Side-chain replacements in a minibinder against a CopY family transcriptional regulator

The target is a CopY family transcriptional regulator from Actinomycetes, or possibly one domain of it: MAGRGPHGRTERRSSGELESEVLATLWSTERPLTPAEIQLEIGGDLAYNTVHTILKRLYDKGLVLREVDGRRGAYRPAKNAAELTAQAMHEALDRGPDPIAALRQFVTGLSPEEERALRELLTRGPA

The starting binder has 72 residues: MTPEDREELEEILRELEALRGRRREEYLEEQRQLEAAGASKRERKRAEYYYEQFEARIRALIEYVEKLLRQS

The predicted pose of the binder on its target:
Amino acid sequence: MAGRGPHGRTERRSSGELESEVLATLWSTERPLTPAEIQLEIGGDLAYNTVHTILKRLYDKGLVLREVDGRRGAYRPAKNAAELTAQAMHEALDRGPDPIAALRQFVTGLSPEEERALRELLTRGPA
Amino acid sequence: MTPEDREELEEILRELEALRGRRREEYLEEQRQLEAAGASKRERKRAEYYYEQFEARIRALIEYVEKLLRQS
């Protein structure tokens, strides 16, 4: 079996990990940033078009806003992003056929490794 | 809801609350360490972002479990 090493080159950042990194960057700088500025802040091997794709995805989710009266093409994080995430989680659980079974499988009986994975998921989001 | 389902939801709730508390203590310690190290406001805000995301999501799970428990 070909291993997927933890340092598998170009595929190590999941879509959710990269979205979280963009949001953390916007949150921590406390000012609107353009895609080029976001690219610079996150790191040099992040492709320019990848940043644009991520921002469009976040914008469609309502998690970032376009700056209207400032620098064109700049984004800032939405103030209600955490509430939107909570609403989406409730909707997903309500939509499932057996929410108790899903919750049970997700949390009960966690090993230390599974607990760490749950913490990471809750920090970065699955999508 | 069966009594077995209720018991499982109550156990899940206890585990989520415990996880929430442990993460909060870790965050408070992280902030003390950053301050002692002279970390910039930006570095502290970045740690805050990840904590706030965890907190919002664990709160949503807890509220959902509490909702299910109220429906019985």
């Amino acid at each position: 079996m070909a291993g997927r090493g933890p340092h598998g080159r170009t595929e190590r950042r999941s879509s959710g990990e990269l979205e979280s990194e963009v949001l953390a960057t916007l949150w921590s700088t406390e000012r609107p940033l353009t895609p080029a500025e976001i690219q610079l802040e996150i790191g040099g091997d992040l492709a320019y078009n990848t940043v644009h794709t991520i921002l469009k995805r976040l914008y469609d989710k309502g998690l970032v806003l376009r700056e209207v009266d400032g620098r064109r093409g700049a984004y800032r994080p939405a103030k209600n992003a955490a509430e939107l995430t909570a609403q989406a989680m409730h909707e997903a659980l309500d939509r499932g056929p057996d929410p108790i079974a899903a919750l049970r499988q997700f949390v009960t009986g966690l090993s230390p490794e599974e607990e760490r994975a749950l913490r990471e998921l809750l920090t970065r989001g699955p999508a | 809801m069966t009594p077995e389902d209720r018991e499982e939801l109550e156990e899940i709730l206890r585990e989520l609350e415990a996880l929430r508390g442990r993460r909060r203590e870790e965050y408070l310690e992280e902030q003390r360490q950053l301050e002692a190290a002279g970390a910039s406001k930006r570095e502290r805000k970045r740690a805050e972002y990840y904590y706030e995301q965890f907190e919002a999501r664990i709160r949503a799970l807890i509220e959902y479990v509490e909702k299910l428990l109220r429906q019985s």

The site is mostly helical, and the starting binder meets it with two helices. Binder helix 1 lies against target I100, L103, R104 and V107 and reaches on toward target E115 and R119. Binder helix 2 begins near the acidic target residues E30 and E41, passes a nonpolar patch at target L23, A24 and W27, and continues along the target stretch from A82 to D94.

All structures described here, and every gain, loss or lack of change in binding, are computed estimates rather than measurements. Each step makes one or more replacements in the baseline, meaning the best design so far, and is judged against it.

Step 1 introduces E8K, R22F and E48L into the starting design, and predicted binding is weakened. Beforehand, binder E8 forms a salt bridge with target R104, binder R22 forms one with target E115, and binder E48 only grazes target W27. The variant cannot be placed reliably on the target, so its contacts are unknown. A lysine facing target R104 would turn attraction into repulsion, and phenylalanine cannot form a salt bridge, but the three effects cannot be separated. None of the replacements is kept.

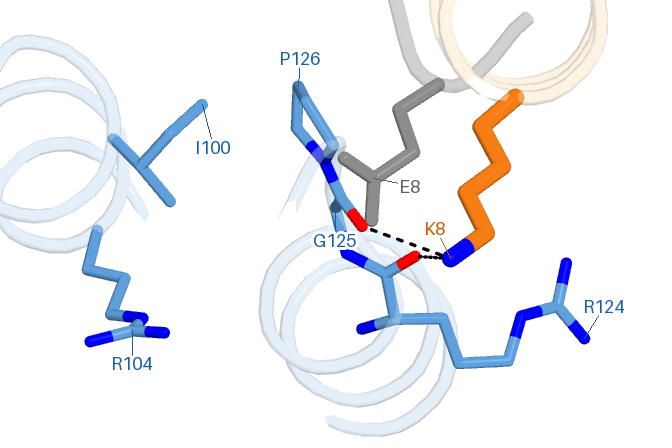
Binder E8K is shown with target I100, R104 and R124, with the old side chain gray, the new one orange and target residues blue. Dashes in these pictures mark polar contacts in a single prediction; the discussion ignores those that don't recur across predictions.

Step 2 is L61A, and with it the modelled association seems to improve greatly. In helix 2, binder L61 rests against target M89, whereas A61 meets target F106. Helix 1 adjusts too: binder L16 gains target F106, binder E15 gains a salt bridge with target R104, and binder E8 moves its packing from target R104 to I100. Binder I12 and L19 lose their packing against target V107 and L118, respectively. A reasonable inference is that leucine is too bulky here and that alanine lets both helices settle around target F106. This variant becomes the baseline.

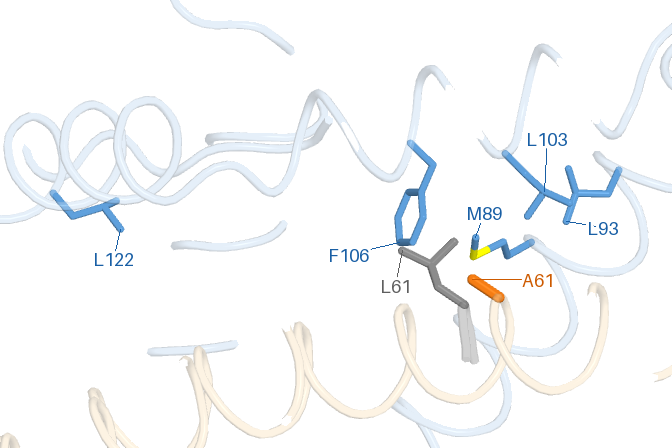
Binder L61A is shown with target M89, L93, L103 and F106.

In step 3, when K45G is applied, binding is expected to weaken. Binder K45, early in helix 2, lies along target W27, S28 and E30 and pairs its charge with E30. Glycine keeps only a faint touch on target S28. The lost packing and salt bridge probably account for the decline, and glycine's tendency to destabilize helices may add to it. The baseline keeps K45.

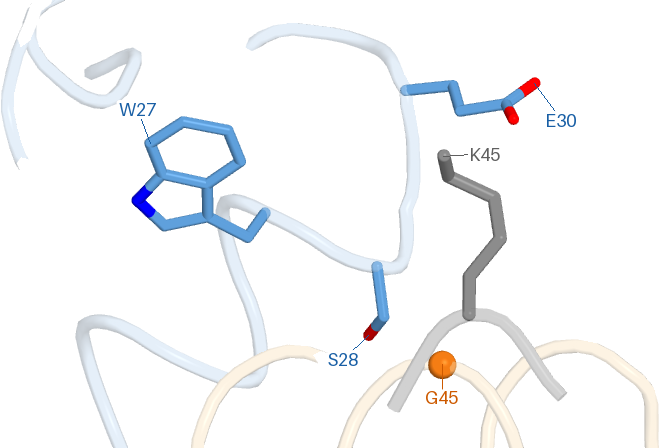
Binder K45G is shown with target W27, S28 and E30.

Applied to the baseline in step 4, Q53M is predicted to be roughly binding-neutral. Binder Q53, midway along helix 2, only brushes target A82 and T85, while methionine packs against target W27, A81 and A82. At target H90, a hydrogen bond from binder K67 appears and one from the backbone of binder A60 disappears. Methionine seems suited to this largely nonpolar surface, and the contacts do not explain why the added packing brings no clear gain. The baseline is unchanged.

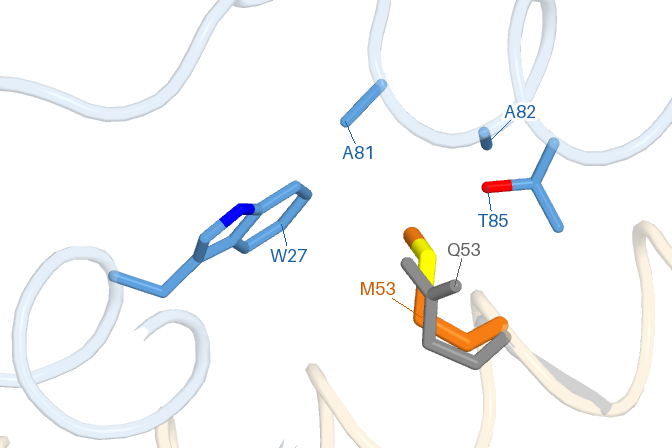
Binder Q53M is shown with target W27, A81, A82 and T85.

The thing to know about Y49D, step 5, is that it greatly weakens the predicted interaction. The ring of binder Y49, in helix 2, covers target L23, A24 and W27. With aspartate there, no dependable bound arrangement emerges. A short, charged side chain would probably leave the patch uncovered and be costly to bury. The replacement is dropped.

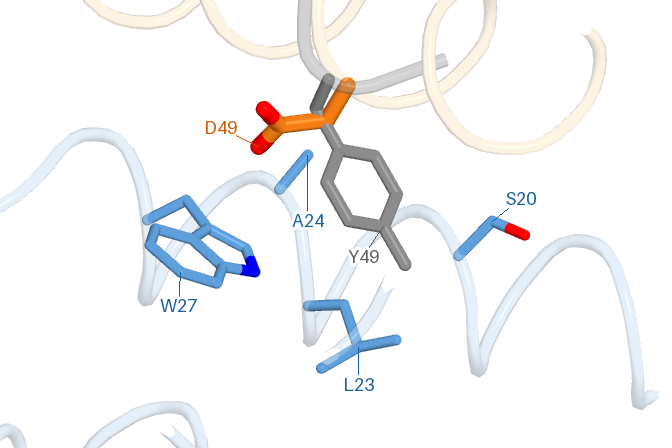
Binder Y49D is shown with target S20, L23, A24 and W27.

When Y49F, E52M and Q53M are introduced together in step 6, predicted binding is improved. Binder F49 covers the same target residues as the tyrosine, which suggests that the hydroxyl is dispensable. Binder E52 hardly reaches target A82, but M52 packs against both A82 and W27. Binder M53 lies on target A81, A82 and T85. Farther along, binder Y64 gains a hydrogen bond to the backbone of target L93, and binder A60 loses its bond to target H90. The three new side chains plausibly form one continuous nonpolar face. Q53M alone is about neutral, so the gain seems to need at least one of the other two. All three enter the baseline.

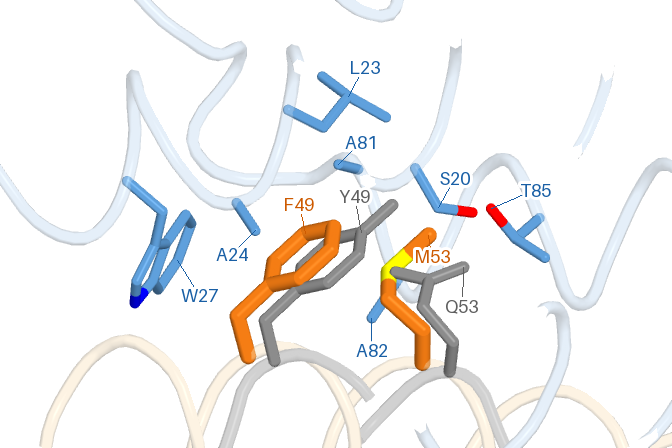
Binder Y49F and Q53M are shown with target L23, A24, W27, A81, A82 and T85.

With E11W, I12L and M53H in step 7, the modelled association seems to deteriorate sharply. Binder E11 has a salt bridge with target R104, whereas W11 lies against target L121, G125 and P126. Binder L12 keeps the isoleucine's contact with target L103 but not with R104, and binder H53 only skims target A82 and T85. The binder shifts as a whole, its D5 and E8 leaving target I100 and its E15 losing the salt bridge with target R104. Displacement of helix 1 may explain much of the loss, though no single replacement can be blamed. All are discarded.

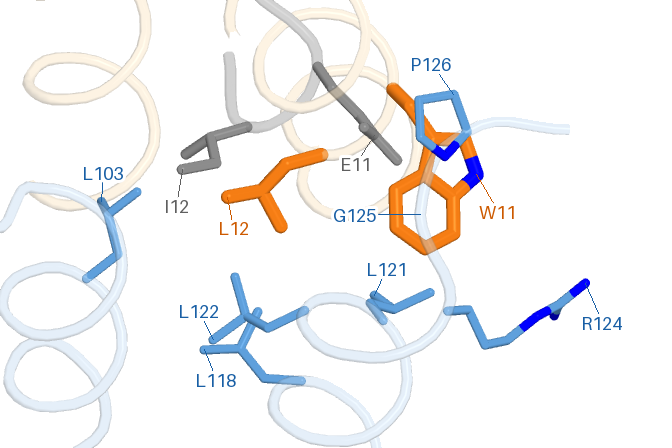
Binder I12L and E11W are shown with target L103, L121, G125 and P126.

When L19I is applied in step 8, predicted binding should persist about unchanged. Binder L19, in helix 1, has no consistent partner in the baseline, and isoleucine reaches target L110. Meanwhile binder I58 loses its packing against target F106, and binder E26 comes close to the like charge of target E114. These changes may offset one another. The baseline keeps L19.

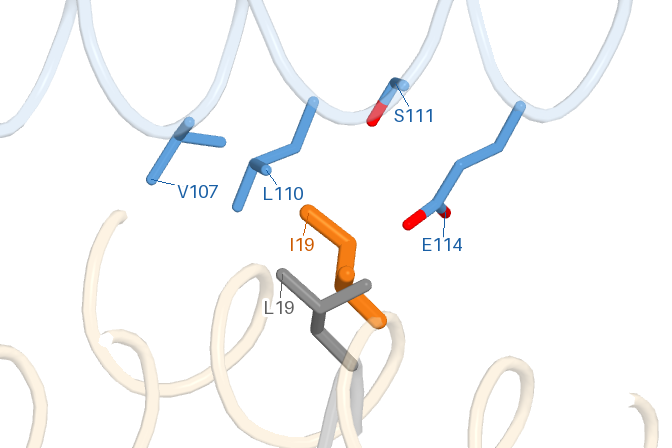
Binder L19I is shown with target V107, L110, S111 and E114.

Applied to the baseline in step 9, the combination of I12M, E26Y and R57W strongly disfavors computed binding. Binder I12 sits against target L103 and R104, while M12 makes only glancing contact with target I100. Binder position 26 has no stable partner before or after. Binder R57 lies on target T85 and M89, and W57 on target M89, F106 and V107. The binder moves, its L19 gaining target L118 while its E8 and L9 lose target I100 and its E11 loses target R104. The bulky tryptophan, the loss of the isoleucine, or both could be unseating helix 1. The baseline stands.

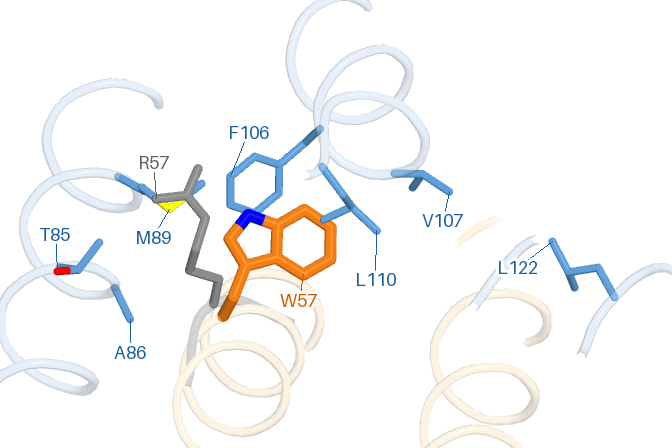
Binder R57W is shown with target T85, M89, F106 and V107.

The main point about F49L, step 10, is that it greatly weakens the predicted interaction. Binder F49 covers target L23, A24 and W27, and the leucine variant finds no well-defined position on the target. Since both tyrosine and phenylalanine fit here, nonpolar character alone appears insufficient, and the reach and flat face of a ring probably matter. F49 stays.

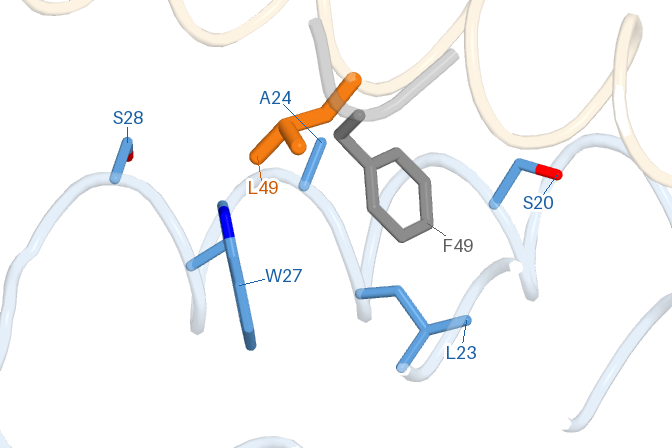
Binder F49L is shown with target S20, L23, A24 and W27.

When M53L is introduced into the baseline in step 11, predicted binding is weakened. Binder M53 spans target A81, A82 and T85, but leucine retains only T85. The longer, unbranched methionine probably reaches the two alanines more easily. Although it brings no clear gain over glutamine in step 4, it is preferred to leucine among its present neighbors, and it is retained.

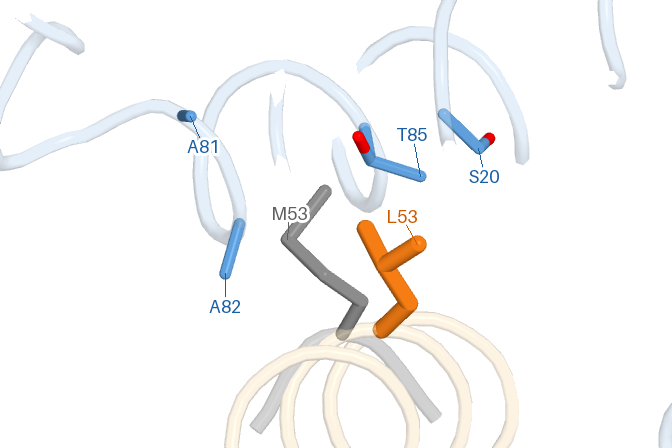
Binder M53L is shown with target A81, A82 and T85.

With A61R in step 12, the modelled association seems to deteriorate severely. Binder A61 sits against target F106, and the arginine variant yields no trustworthy complex. The likely problem is a long, charged side chain in a tight nonpolar space, which agrees with the advantage of alanine over leucine at this position. The baseline keeps A61.

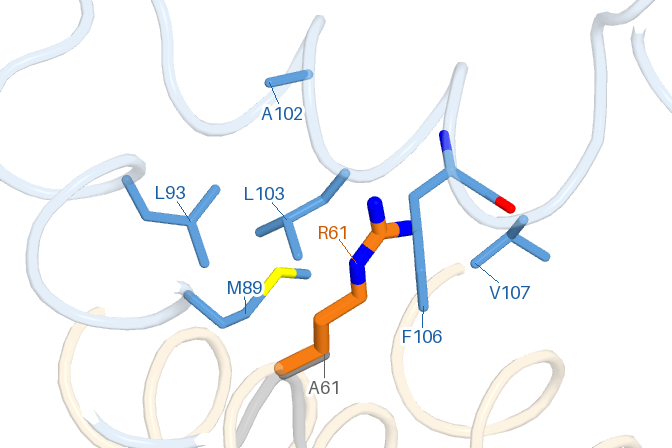
Binder A61R, laid onto the earlier design's pose, is shown with target M89, L93, L103 and F106.

When L19I, K45R and R57K are applied in step 13, binding is expected to strengthen. Binder I19 again reaches target L110. Binder R45 preserves the lysine's packing and its salt bridge with target E30, and adds a hydrogen bond to the backbone of target W27. Binder K57 keeps target T85 and M89 and also meets F106. Elsewhere, binder K41 gains packing against target E30, and binder E11 loses its salt bridge with target R104. Arginine's extra hydrogen-bond donors at 45 and lysine's slimmer tip at 57 may both help. Neither is tested alone, and L19I by itself is about neutral, so the credit belongs to the set. All three are carried into the baseline.

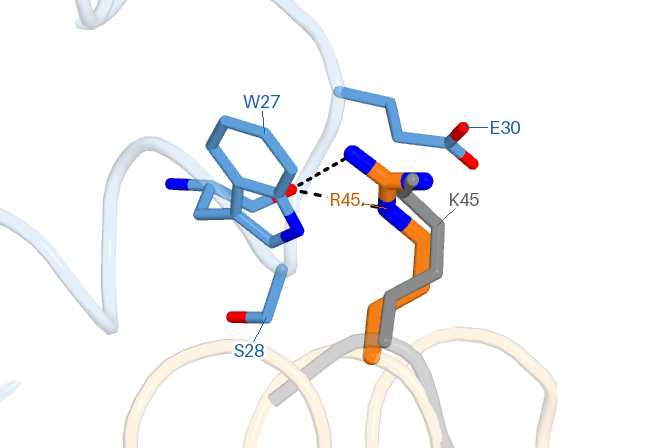
Binder K45R is shown with target W27, S28 and E30.

Applied to this baseline in step 14, R45F strongly disfavors predicted binding. Phenylalanine still touches target S28 and E30, but it lacks the arginine's salt bridge to target E30 and its packing and hydrogen bond with target W27. Binder K41 also loses its packing against target E30 and binder E48 its hydrogen bond to target W27, although binder E63 gains one to target H90. Taken with the glycine result, this suggests that position 45 needs positive charge and hydrogen-bonding ability, for which bulk is no substitute. R45 remains.

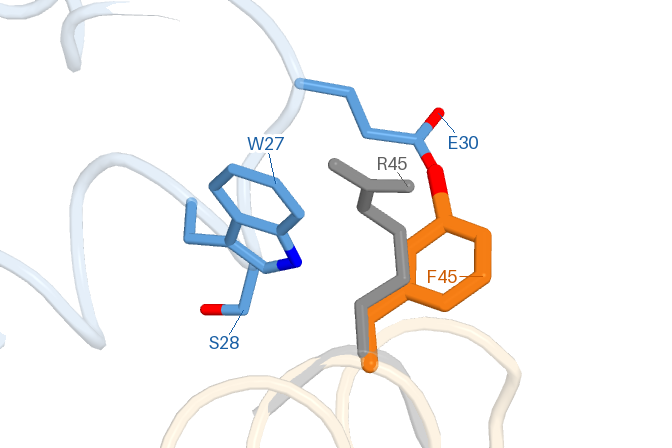
Binder R45F is shown with target W27, S28 and E30.

The thing to know about R46N, step 15, is that it leaves the predicted interaction essentially alone. Binder R46, in helix 2, has a salt bridge with target E21 in the starting design, but in this baseline it only grazes target E21, A24, T25 and S28. Asparagine lightly touches target A24 and S28, so there is apparently little to lose or gain. The replacement is not adopted.

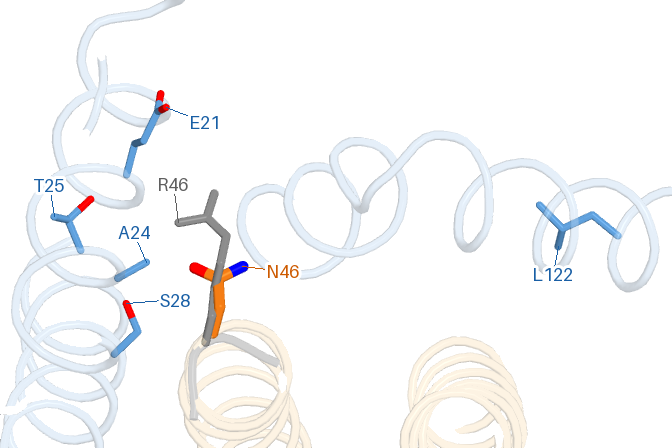
Binder R46N is shown with target E21, A24, T25 and S28.

When F49Q is introduced in step 16, predicted binding is greatly weakened. Binder F49 covers target S20, L23, A24 and W27, while glutamine keeps only A24 and W27. Nearby, binder R45 loses its packing against target W27, binder E48 its hydrogen bond to that residue, and binder K41 its packing against target E30. The ring thus seems to steady this whole end of helix 2. The baseline keeps F49.

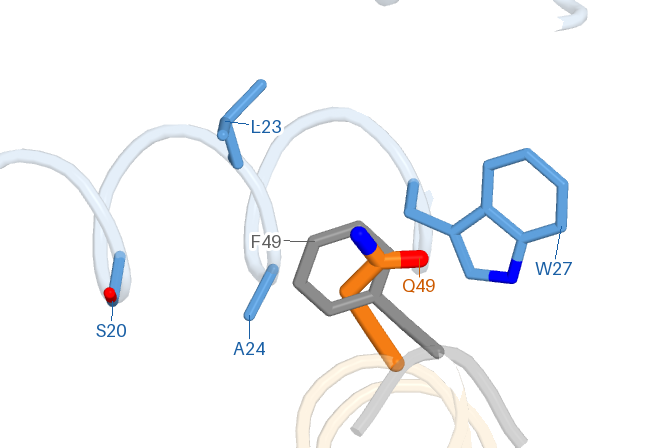
Binder F49Q is shown with target S20, L23, A24 and W27.

The best design overall comes from step 13, carries L19I, K45R, Y49F, E52M, Q53M, R57K and L61A, and is predicted to bind far better than the start, with a confidently modelled interface: MTPEDREELEEILRELEAIRGRRREEYLEEQRQLEAAGASKRERRRAEFYYMMFEAKIRAAIEYVEKLLRQS

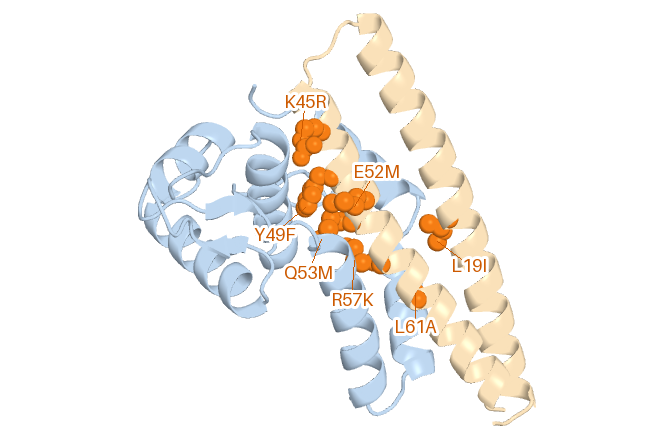
The whole final complex is shown with the target pale blue, the binder pale orange and the side chains that differ from the start as orange spheres.

Against this target, the predictions most clearly favor a small residue at binder position 61 against target F106, an aromatic ring at 49 over target L23, A24 and W27, and a long, positive side chain at 45 beside target W27 and E30. They also favor methionines at binder 52 and 53 around target A82, lysine at 57 along target T85, M89 and F106, and isoleucine at 19 near target L110, although these gains appear only in combinations. Binder position 46 tolerates either arginine or asparagine.

The favored design also keeps the nonpolar binder residues L9, I12 and L16 on the target helix running from I100 to V107, the acidic binder E8 and E15 beside target R104, and binder Y64 against target H90 and L93, though none of these is tested singly. The predictions argue against leucine or arginine at binder 61, aspartate, leucine or glutamine at 49, glycine or phenylalanine at 45, leucine at 53, and combinations that pull helix 1 away from target I100 and R104.